Biochemist: An arginine on a strand of the target, a bacterial ABM domain-containing protein, meets aspartates from our antibody Fv. Here are the sequences.

Target: MEKIVIVKWRIKQSEAPRLLKLLPELAERTRAEAGNVSYAVYQSEQDPCELLLHEHYVDAAAAEAHKQSEHYQRIVVNEIIPHLELREVALVTRFA

Starting design: VH: EVQLVESGGGLVQPGGSLRLSCAASGFDVSKYFMNWVRQAPGKGLEWVGQIYDKFDEGTTHYAESVKGRFTISRDDSKNSLYLQMNSLKTEDTAVYYCARYDNVERTLEYWGQGTTVTVSS VL: DIVMTQTPLSLSVTPGQPASISCKSSQSLVSETGNTFLNWVLQKPGQSPQRLIYEASNRVSGVPDRFSGSGSGTDFTLKISRVEAEDVGVYYCMQTFLYYTFGQGTKLEIK

The predicted pose of the binder on its target:
């Protein structure tokens, strides 16, 4: 069963210029994972510190492998998470 | 006030199983990375494993020495952390601490008092 | 795994004299954005471990100013400018860059 994750982040304004620069590498390395179908990071037009992530993996094991990866640990866990004002995660299935 | 209280330690034979509990108060355990750390008699501190917060669906990581034998879980309704220990060996004899990670300071901020596990014939 | 190596493993110090503990990591603990994932932890006799220094050099609230941490990259130092009887215990460095690893510990005793 495919795994689809929608994530919303808001990064502290004081940290955003530094941390946003890490997102292209995060996306590139995530797309290189064998089980990743797609990975897209969108930035709000109204608030440049607010991001929406659309992640798609072939199955739950692939989504787990992403969270075990070096780039997830280094970029998401060590750099991004400590500076989030908002973190929301929605697990979704295709409806239409 | 943040508090962590470990329980469930005791004497168990090699090959046996034991489940440790860590009751948290003063904070929501599901919003933090939580850890188990152990200390064998007369030895140093050894990280056992961690469970991530609910935003990572409770992803777990383990030290190589316990991988496949130990399982960390969390029960949000009881605000508690657990360590299921299976296939116990004499080298698992230790005081077991639970600890809360603070990702802003990047440190284990709060520690419990520990619970003692003795694996002996 | 990141290996943490402490030296010395044991110190015996006359009260009022300085003490210095070294911690070396097998890889850099400094992130691309300049954050340092090195901590010092103290375990006093018969007690649970407690925080002492975070991010290599920041004292936890309530820690006396005779304690100082320094270092960067792979080499870190904890110094006590004037050792007191209450400082006895085992000092551990700990990295949190890739999961967590402790150094072997340095036992501090008073002569």
């Amino acid at each position: 069963m495919e795994k689809i994750v929608i994530v919303k982040w808001r990064i502290k304004q004081s940290e955003a210029p530094r941390l946003l620069k890490l997102l292209p590498e995060l996306a590139e390395r995530t797309r290189a994972e064998a089980g990743n179908v797609s990975y897209a990071v969108y930035q709000s037009e109204q608030d440049p510190c607010e991001l929406l992530l659309h992640e798609h993996y072939v199955d739950a094991a692939a989504a787990e492998a992403h969270k075990q990866s070096e780039h997830y640990q280094r970029i998401v866990v060590n750099e991004i998470i400590p500076h989030l004002e908002l973190r929301e995660v929605a697990l979704v299935t295709r409806f239409a | 006030e943040v508090q962590l209280v470990e329980s469930g330690g005791g004497l168990v034979q090699p090959g046996g199983s034991l489940r440790l509990s860590c009751a948290a108060s003063g904070f929501d355990v599901s919003k933090y990375f939580m850890n188990w750390v152990r200390q064998a008699p007369g030895k140093g501190l050894e990280w056992v494993g961690q469970i991530y917060d609910k935003f990572d669906e409770g992803t777990t990581h383990y030290a190589e020495s316990v991988k496949g034998r130990f399982t960390i879980s969390r029960d949000d309704s009881k605000n508690s952390l657990y360590l299921q220990m299976n296939s116990l060996k004499t080298e698992d004899t230790a005081v077991y601490y639970c600890a809360r990670y603070d990702n802003v300071e990047r440190t284990l901020e709060y520690w419990g008092q520990g619970t003692t596990v003795t694996v002996s014939s | 795994d990141i290996v943490m190596t402490q030296t010395p493993l044991s110190l015996s110090v006359t009260p009022g004299q300085p003490a210095s503990i070294s911690c070396k990591s097998s890889q850099s603990l400094v992130s691309e954005t300049g954050n340092t994932f090195l901590n010092w932890v103290l375990q006093k006799p018969g007690q649970s471990p407690q925080r002492l220094i975070y991010e290599a050099s920041n004292r936890v609230s309530g820690v006396p100013d005779r304690f100082s941490g320094s270092g960067s990259g792979t080499d870190f130092t904890l110094k006590i400018s004037r050792v007191e009887a209450e400082d006895v215990g085992v000092y551990y460095c700990m990295q949190t860059f890739l999961y967590y690893t402790f150094g072997q510990g340095t036992k501090l005793e008073i002569k």

Structural biologist: That is Arg87, paired with HC Asp53 and HC Asp56. HC and LC mark the heavy and light chains, unlabelled residues are the target's, and numbering is sequential along each chain. All structures and binding outcomes here are computational estimates, with nothing measured.

Biochemist: Each mutant builds on the best design so far. What do HC Phe33Gly and LC Tyr99Thr do?

Structural biologist: Predicted affinity falls sharply. The original HC ring rests on Val77 and the LC ring on Gln73, both helical residues. The mutant has no reliable binding mode, perhaps because smaller residues leave that surface uncovered.

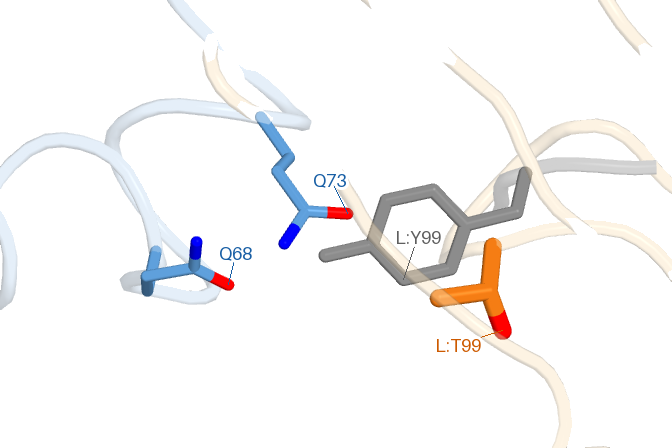
LC Tyr99Thr near Gln68 and Gln73, with the old side chain gray, the new one orange and target residues blue. These views use one predicted model apiece and draw its polar contacts as dashes; some don't hold up in repeat predictions, and the text doesn't count them.

Biochemist: What about LC Glu32Asp with LC Thr33Gly?

Structural biologist: The modelled interface deteriorates. In CDR-L1, LC Glu32 forms a salt bridge with Arg74, while LC Thr33 touches Arg18 and hydrogen-bonds to Glu79. Their replacements only graze these partners, probably for lack of reach.

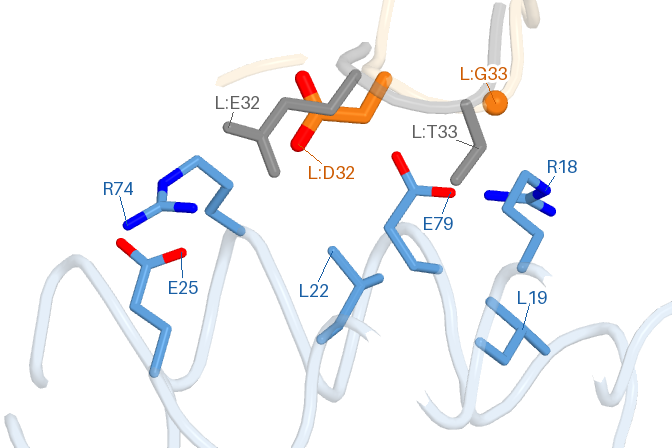
LC Glu32Asp and LC Thr33Gly near Arg18, Arg74 and Glu79.

Biochemist: And HC Tyr52Ile, LC Ser31Arg and LC Thr33Asn?

Structural biologist: They are predicted to be very damaging. Originally, HC Tyr52 lies against Val77 and hydrogen-bonds to Gln73, and both LC residues hydrogen-bond to Glu79. The mutant cannot be placed with confidence, so its contacts are unknown.

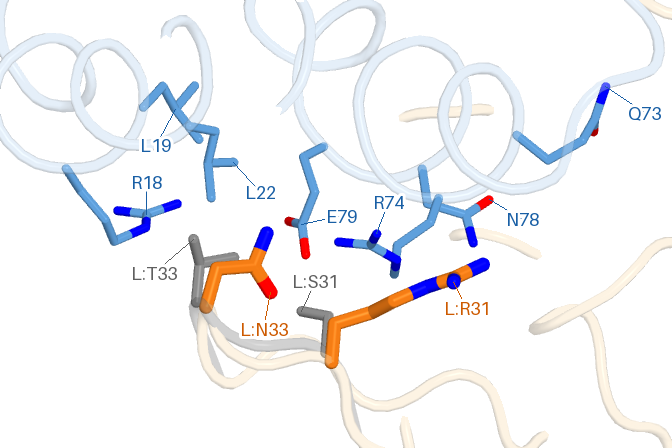
LC Thr33Asn and LC Ser31Arg, laid onto the earlier pose, near Arg18, Arg74 and Glu79.

Biochemist: Suppose LC Ser31Arg comes with HC Val104Asn and LC Thr96Gln?

Structural biologist: Predicted affinity drops steeply. HC Val104 only brushes Pro82, as LC Thr96 does Asn78. Arginine may be too bulky where LC Ser31 bonds to Glu79, but it never appears alone, and no dependable pose emerges.

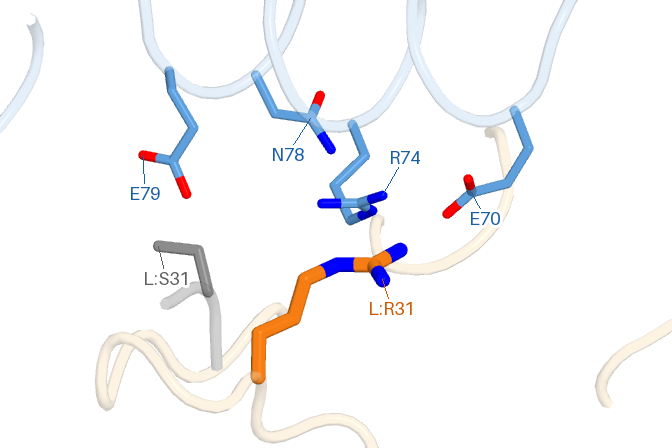
LC Ser31Arg, laid onto the earlier pose, near Arg74, Asn78 and Glu79.

Biochemist: How do HC Tyr52Phe, HC Val104Pro and HC Arg106Val fare?

Structural biologist: They are predicted to diminish binding greatly. The tyrosine's hydrogen bond to Gln73 is at stake, along with faint CDR-H3 contacts around Pro82. Proline might distort that antibody loop, but without a credible complex the cause stays open.

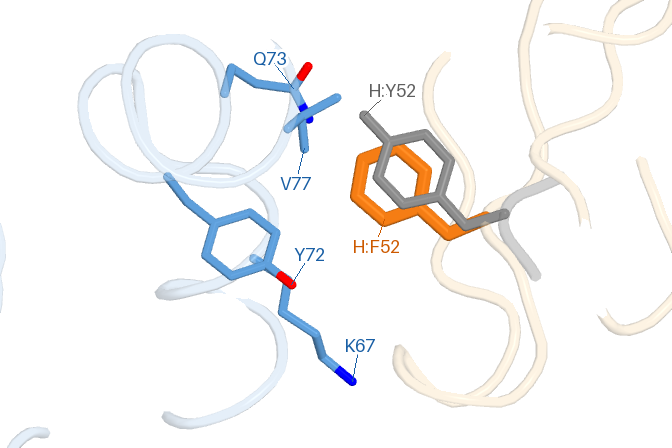
HC Tyr52Phe near Tyr72, Gln73 and Val77.

Biochemist: What of HC Asn103Asp, HC Arg106Lys and LC Thr33Pro?

Structural biologist: The modelled interface deteriorates badly, leaving no trustworthy pose. Beforehand, HC Asn103 sits against Pro82, which HC Arg106 skims. Proline lacks the hydroxyl and backbone NH that LC Thr33 can offer Glu79, which may contribute.

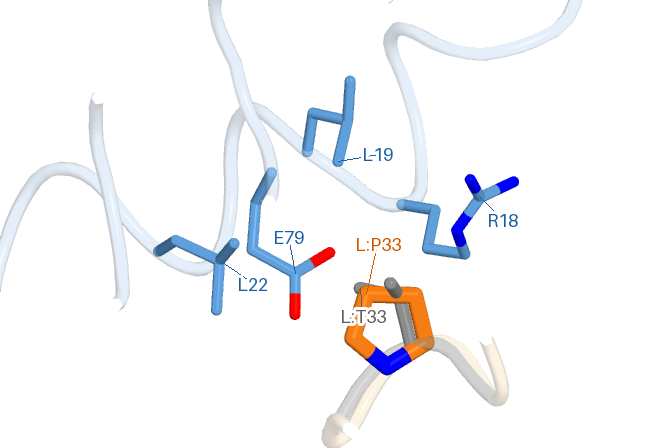
LC Thr33Pro, laid onto the earlier pose, near Arg18 and Glu79.

Biochemist: And LC Thr33Arg alone?

Structural biologist: Predicted affinity plunges, and the binding mode becomes uncertain. Threonine fits against Arg18 and Glu79. Arginine could in principle pair with the glutamate, but I suspect it is too long, and Arg18 may repel it.

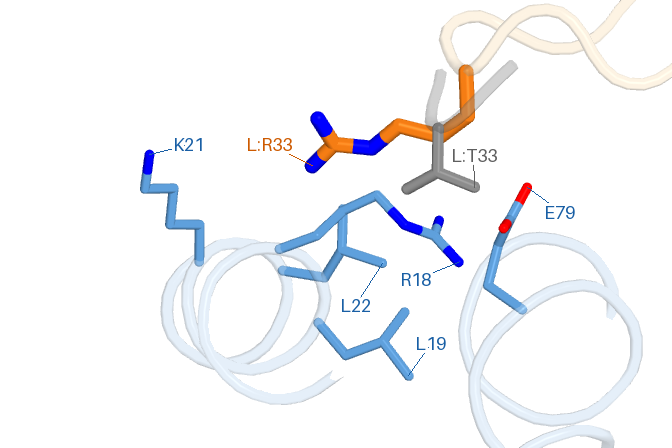
LC Thr33Arg near Arg18, Lys21 and Glu79.

Biochemist: What happens with LC Glu32Gly, LC Thr96Ser and LC Tyr99Thr?

Structural biologist: That set is predicted to be severely damaging. Glycine gives up the Arg74 salt bridge, LC Thr99 scarcely reaches Gln73, and HC Tyr52 loses its hydrogen bond there. LC Ser96 keeps only the earlier glancing contact with Asn78.

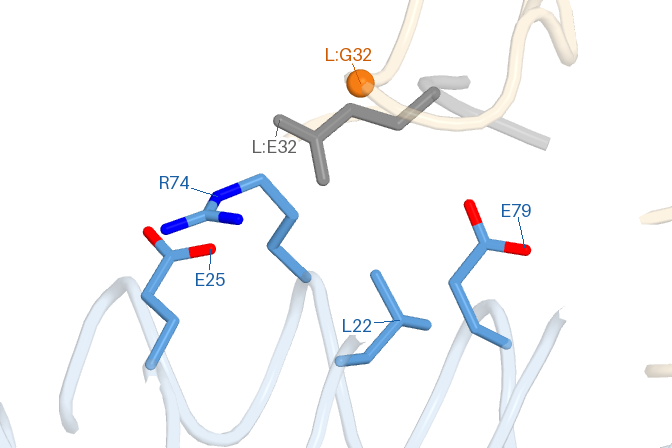
LC Glu32Gly near Glu25, Arg74 and Glu79.

Biochemist: Still on the starting design, what does HC Asn103Val do?

Structural biologist: Predicted affinity rises, making this the best design so far. Asparagine at this CDR-H3 position touches Pro82, whereas valine reaches Ile81 too. A hydrophobic side chain seems to suit that nonpolar patch, even though HC His61 loses its hydrogen bond to Gln68.

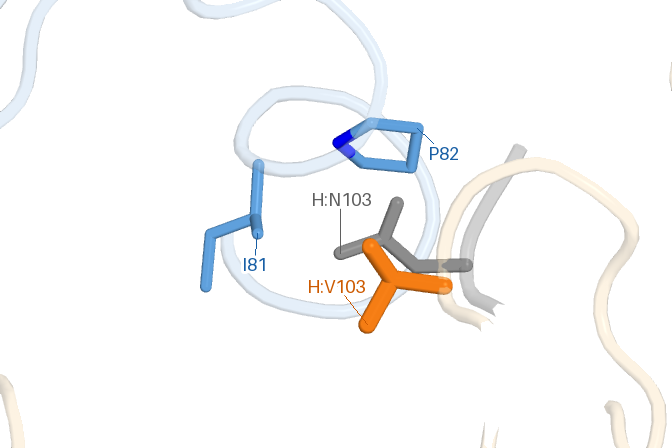
HC Asn103Val near Ile81 and Pro82.

Biochemist: Keeping that valine, what if HC Tyr52Phe and LC Tyr99Arg are added?

Structural biologist: The pair is predicted to boost binding, and both carry forward. HC Phe52 leans on Val77, replacing the tyrosine's contacts with Tyr72 and Gln73. LC Arg99 leaves Gln73 and finds no stable partner. Some packing is lost elsewhere, but hydrogen bonds form from HC Thr59 to Glu64, HC His61 to Gln68 and the LC Thr33 backbone to Glu79. The gain may reflect a resettled interface, and neither substitution can claim it alone.

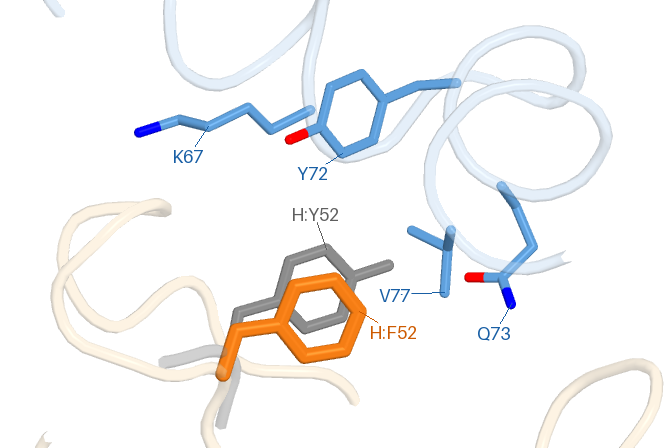
HC Tyr52Phe near Tyr72, Gln73 and Val77.

Biochemist: How about HC Phe55Tyr, LC Asn35Thr and LC Phe97Thr?

Structural biologist: Predicted affinity falls. The HC ring still covers Arg87 and Val89. LC Thr35 gains a hydrogen bond to Glu79, and the LC Thr97 backbone bonds to Gln73 as well as Asn78. However, LC Glu32 and LC Thr33 lose their backbone bonds to Glu79, which may outweigh the gains.

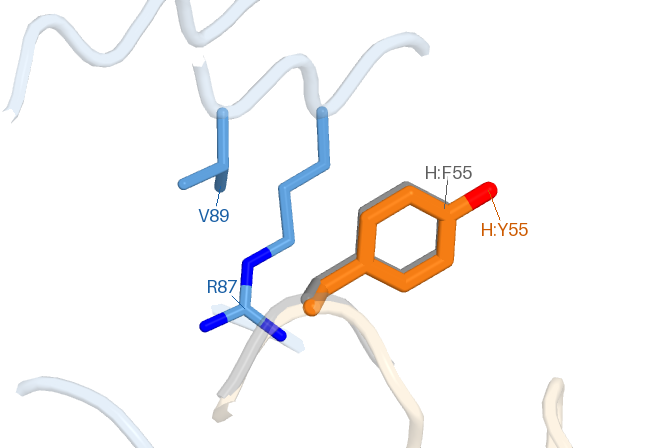
HC Phe55Tyr near Arg87 and Val89.

Biochemist: And HC Phe55Tyr by itself?

Structural biologist: It is predicted to be tolerated, with essentially no change, and is not kept. Either ring lies on Arg87 and Val89, which points to the LC substitutions as the previous mutant's problem.

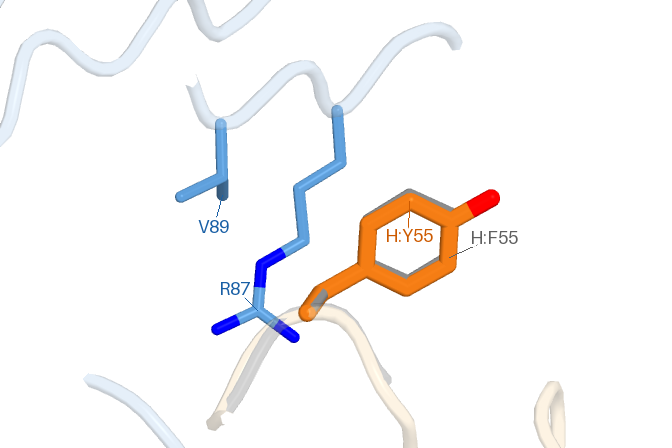
HC Phe55Tyr beside Arg87 and Val89.

Biochemist: What comes of HC Phe52Val, HC Phe55Trp and LC Phe37Asn?

Structural biologist: The modelled interface deteriorates drastically. These phenylalanines cover Val77, the Arg87 strand and Asn78, respectively. Lost aromatic packing or crowding by tryptophan could be responsible, but there is no convincing pose to inspect.

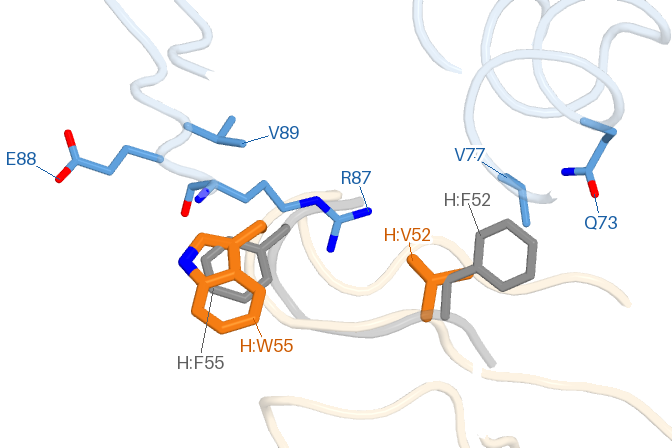
HC Phe55Trp and HC Phe52Val near Val77, Arg87 and Val89.

Biochemist: And HC Glu57Arg with LC Ser31Asn?

Structural biologist: They are predicted to diminish binding severely, with no settled complex. HC Glu57 forms salt bridges with Lys3 and Lys67, so reversing its charge probably brings repulsion. Disturbing the bond from LC Ser31 to Glu79 may also matter.

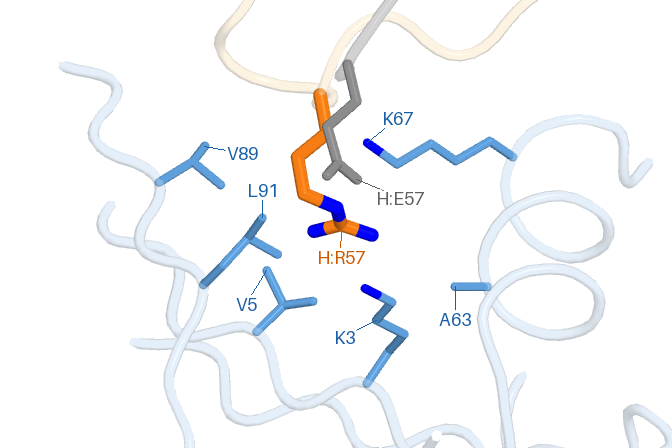
HC Glu57Arg near Lys3, Lys67 and Leu91.

Biochemist: What about HC Phe33Tyr, HC Val103Asn and LC Arg99Phe?

Structural biologist: Predicted affinity falls a long way. HC Tyr33 still meets Val77, and LC Phe99 gains only a slight touch on Gln73. HC Asn103 trades Ile81 for Pro82, plausibly undoing the valine's benefit, while HC hydrogen bonds to Glu64 and Gln68 disappear.

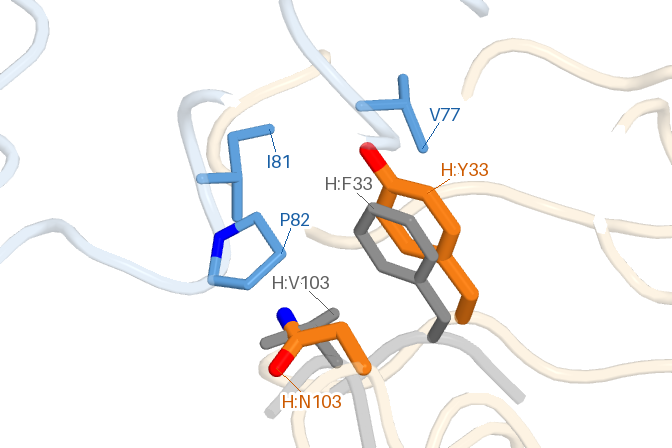
HC Phe33Tyr and HC Val103Asn near Val77, Ile81 and Pro82.

Biochemist: How do HC Phe52Leu, HC Asp53Ser and LC Glu32Met compare?

Structural biologist: Together they are predicted to be highly damaging. Leucine hardly reaches Val77, serine forfeits the aspartate's salt bridge to Arg87, and nearby HC Asp56 loses contacts with Lys67 and Tyr72. Methionine keeps the backbone bond to Glu79 and adds packing against Leu22, apparently too little to compensate.

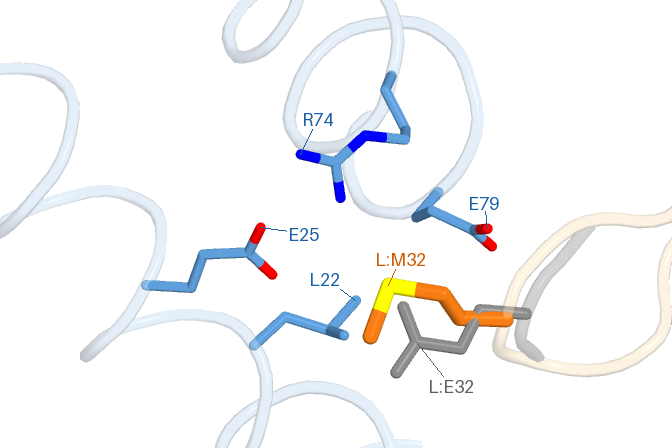
LC Glu32Met near Leu22, Glu25 and Glu79.

Biochemist: And HC Phe55Tyr with LC Asn35Ser and LC Leu98Asn?

Structural biologist: This combination is predicted to be advantageous and is kept. HC Tyr55 stays on Arg87 and Val89, LC Asn98 sits against Gln73 as leucine does, and LC Ser35 drops faint contacts with Glu79 and His83. LC Glu32 gains packing against Leu22, while HC Thr59 loses its packing against Glu64. Since the tyrosine alone is neutral, the LC substitutions probably contribute, but the contacts don't clearly explain how.

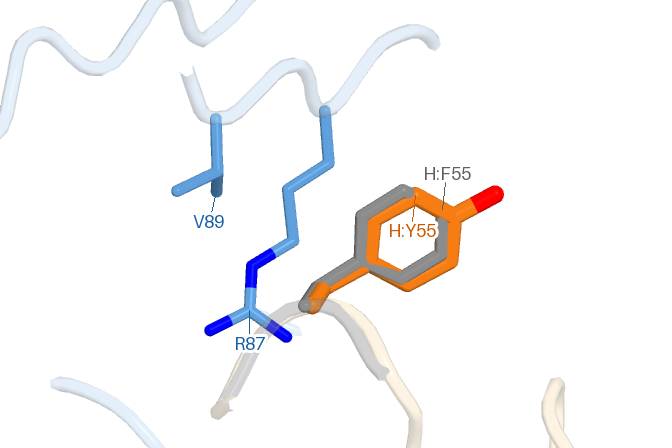
HC Phe55Tyr with Arg87 and Val89.

Biochemist: Which design is best overall?

Structural biologist: That one, with a confidently modelled interface and predicted binding far better than the start's. It carries HC Tyr52Phe, HC Phe55Tyr, HC Asn103Val, LC Asn35Ser, LC Leu98Asn and LC Tyr99Arg.

Final design: VH: EVQLVESGGGLVQPGGSLRLSCAASGFDVSKYFMNWVRQAPGKGLEWVGQIFDKYDEGTTHYAESVKGRFTISRDDSKNSLYLQMNSLKTEDTAVYYCARYDVVERTLEYWGQGTTVTVSS VL: DIVMTQTPLSLSVTPGQPASISCKSSQSLVSETGSTFLNWVLQKPGQSPQRLIYEASNRVSGVPDRFSGSGSGTDFTLKISRVEAEDVGVYYCMQTFNRYTFGQGTKLEIK

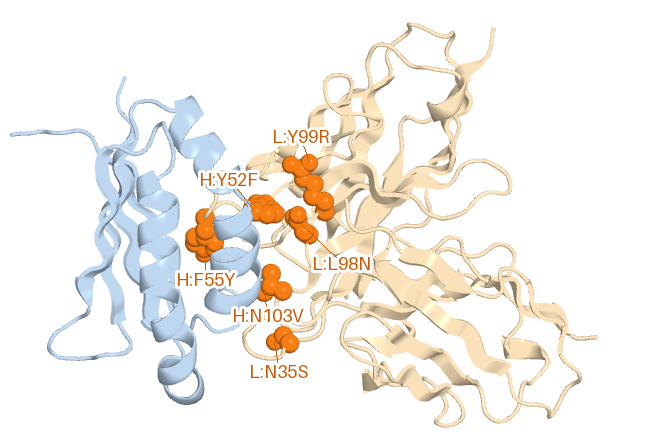
The final complex, with the target pale blue, the binder pale orange and side chains that differ from the start as orange spheres.

Biochemist: So what does this target want from a binder?

Structural biologist: The predictions favor an acidic CDR-H2, with HC Asp53 and HC Asp56 facing Arg87 and HC Glu57 facing Lys3 and Lys67. Beside them, polar HC Thr59 and HC His61 supply hydrogen bonds around Glu64 and Gln68. They also favor aromatic rings at HC 33 and HC 52 over Val77, at LC 37 over Asn78, and at HC 55, where phenylalanine or tyrosine covers Arg87 and Val89. Hydrophobic HC Val103 suits Ile81 and Pro82, while small, polar LC Ser31 and LC Thr33 hold Glu79 with help from the CDR-L1 backbone.

The predictions argue against removing or reversing those CDR-H2 charges, shrinking the rings over Val77, or putting bulky residues beside Glu79. Single substitutions support valine at HC 103, either ring at HC 55 and avoiding arginine at LC 33. The rest is inferred from contacts and combined changes.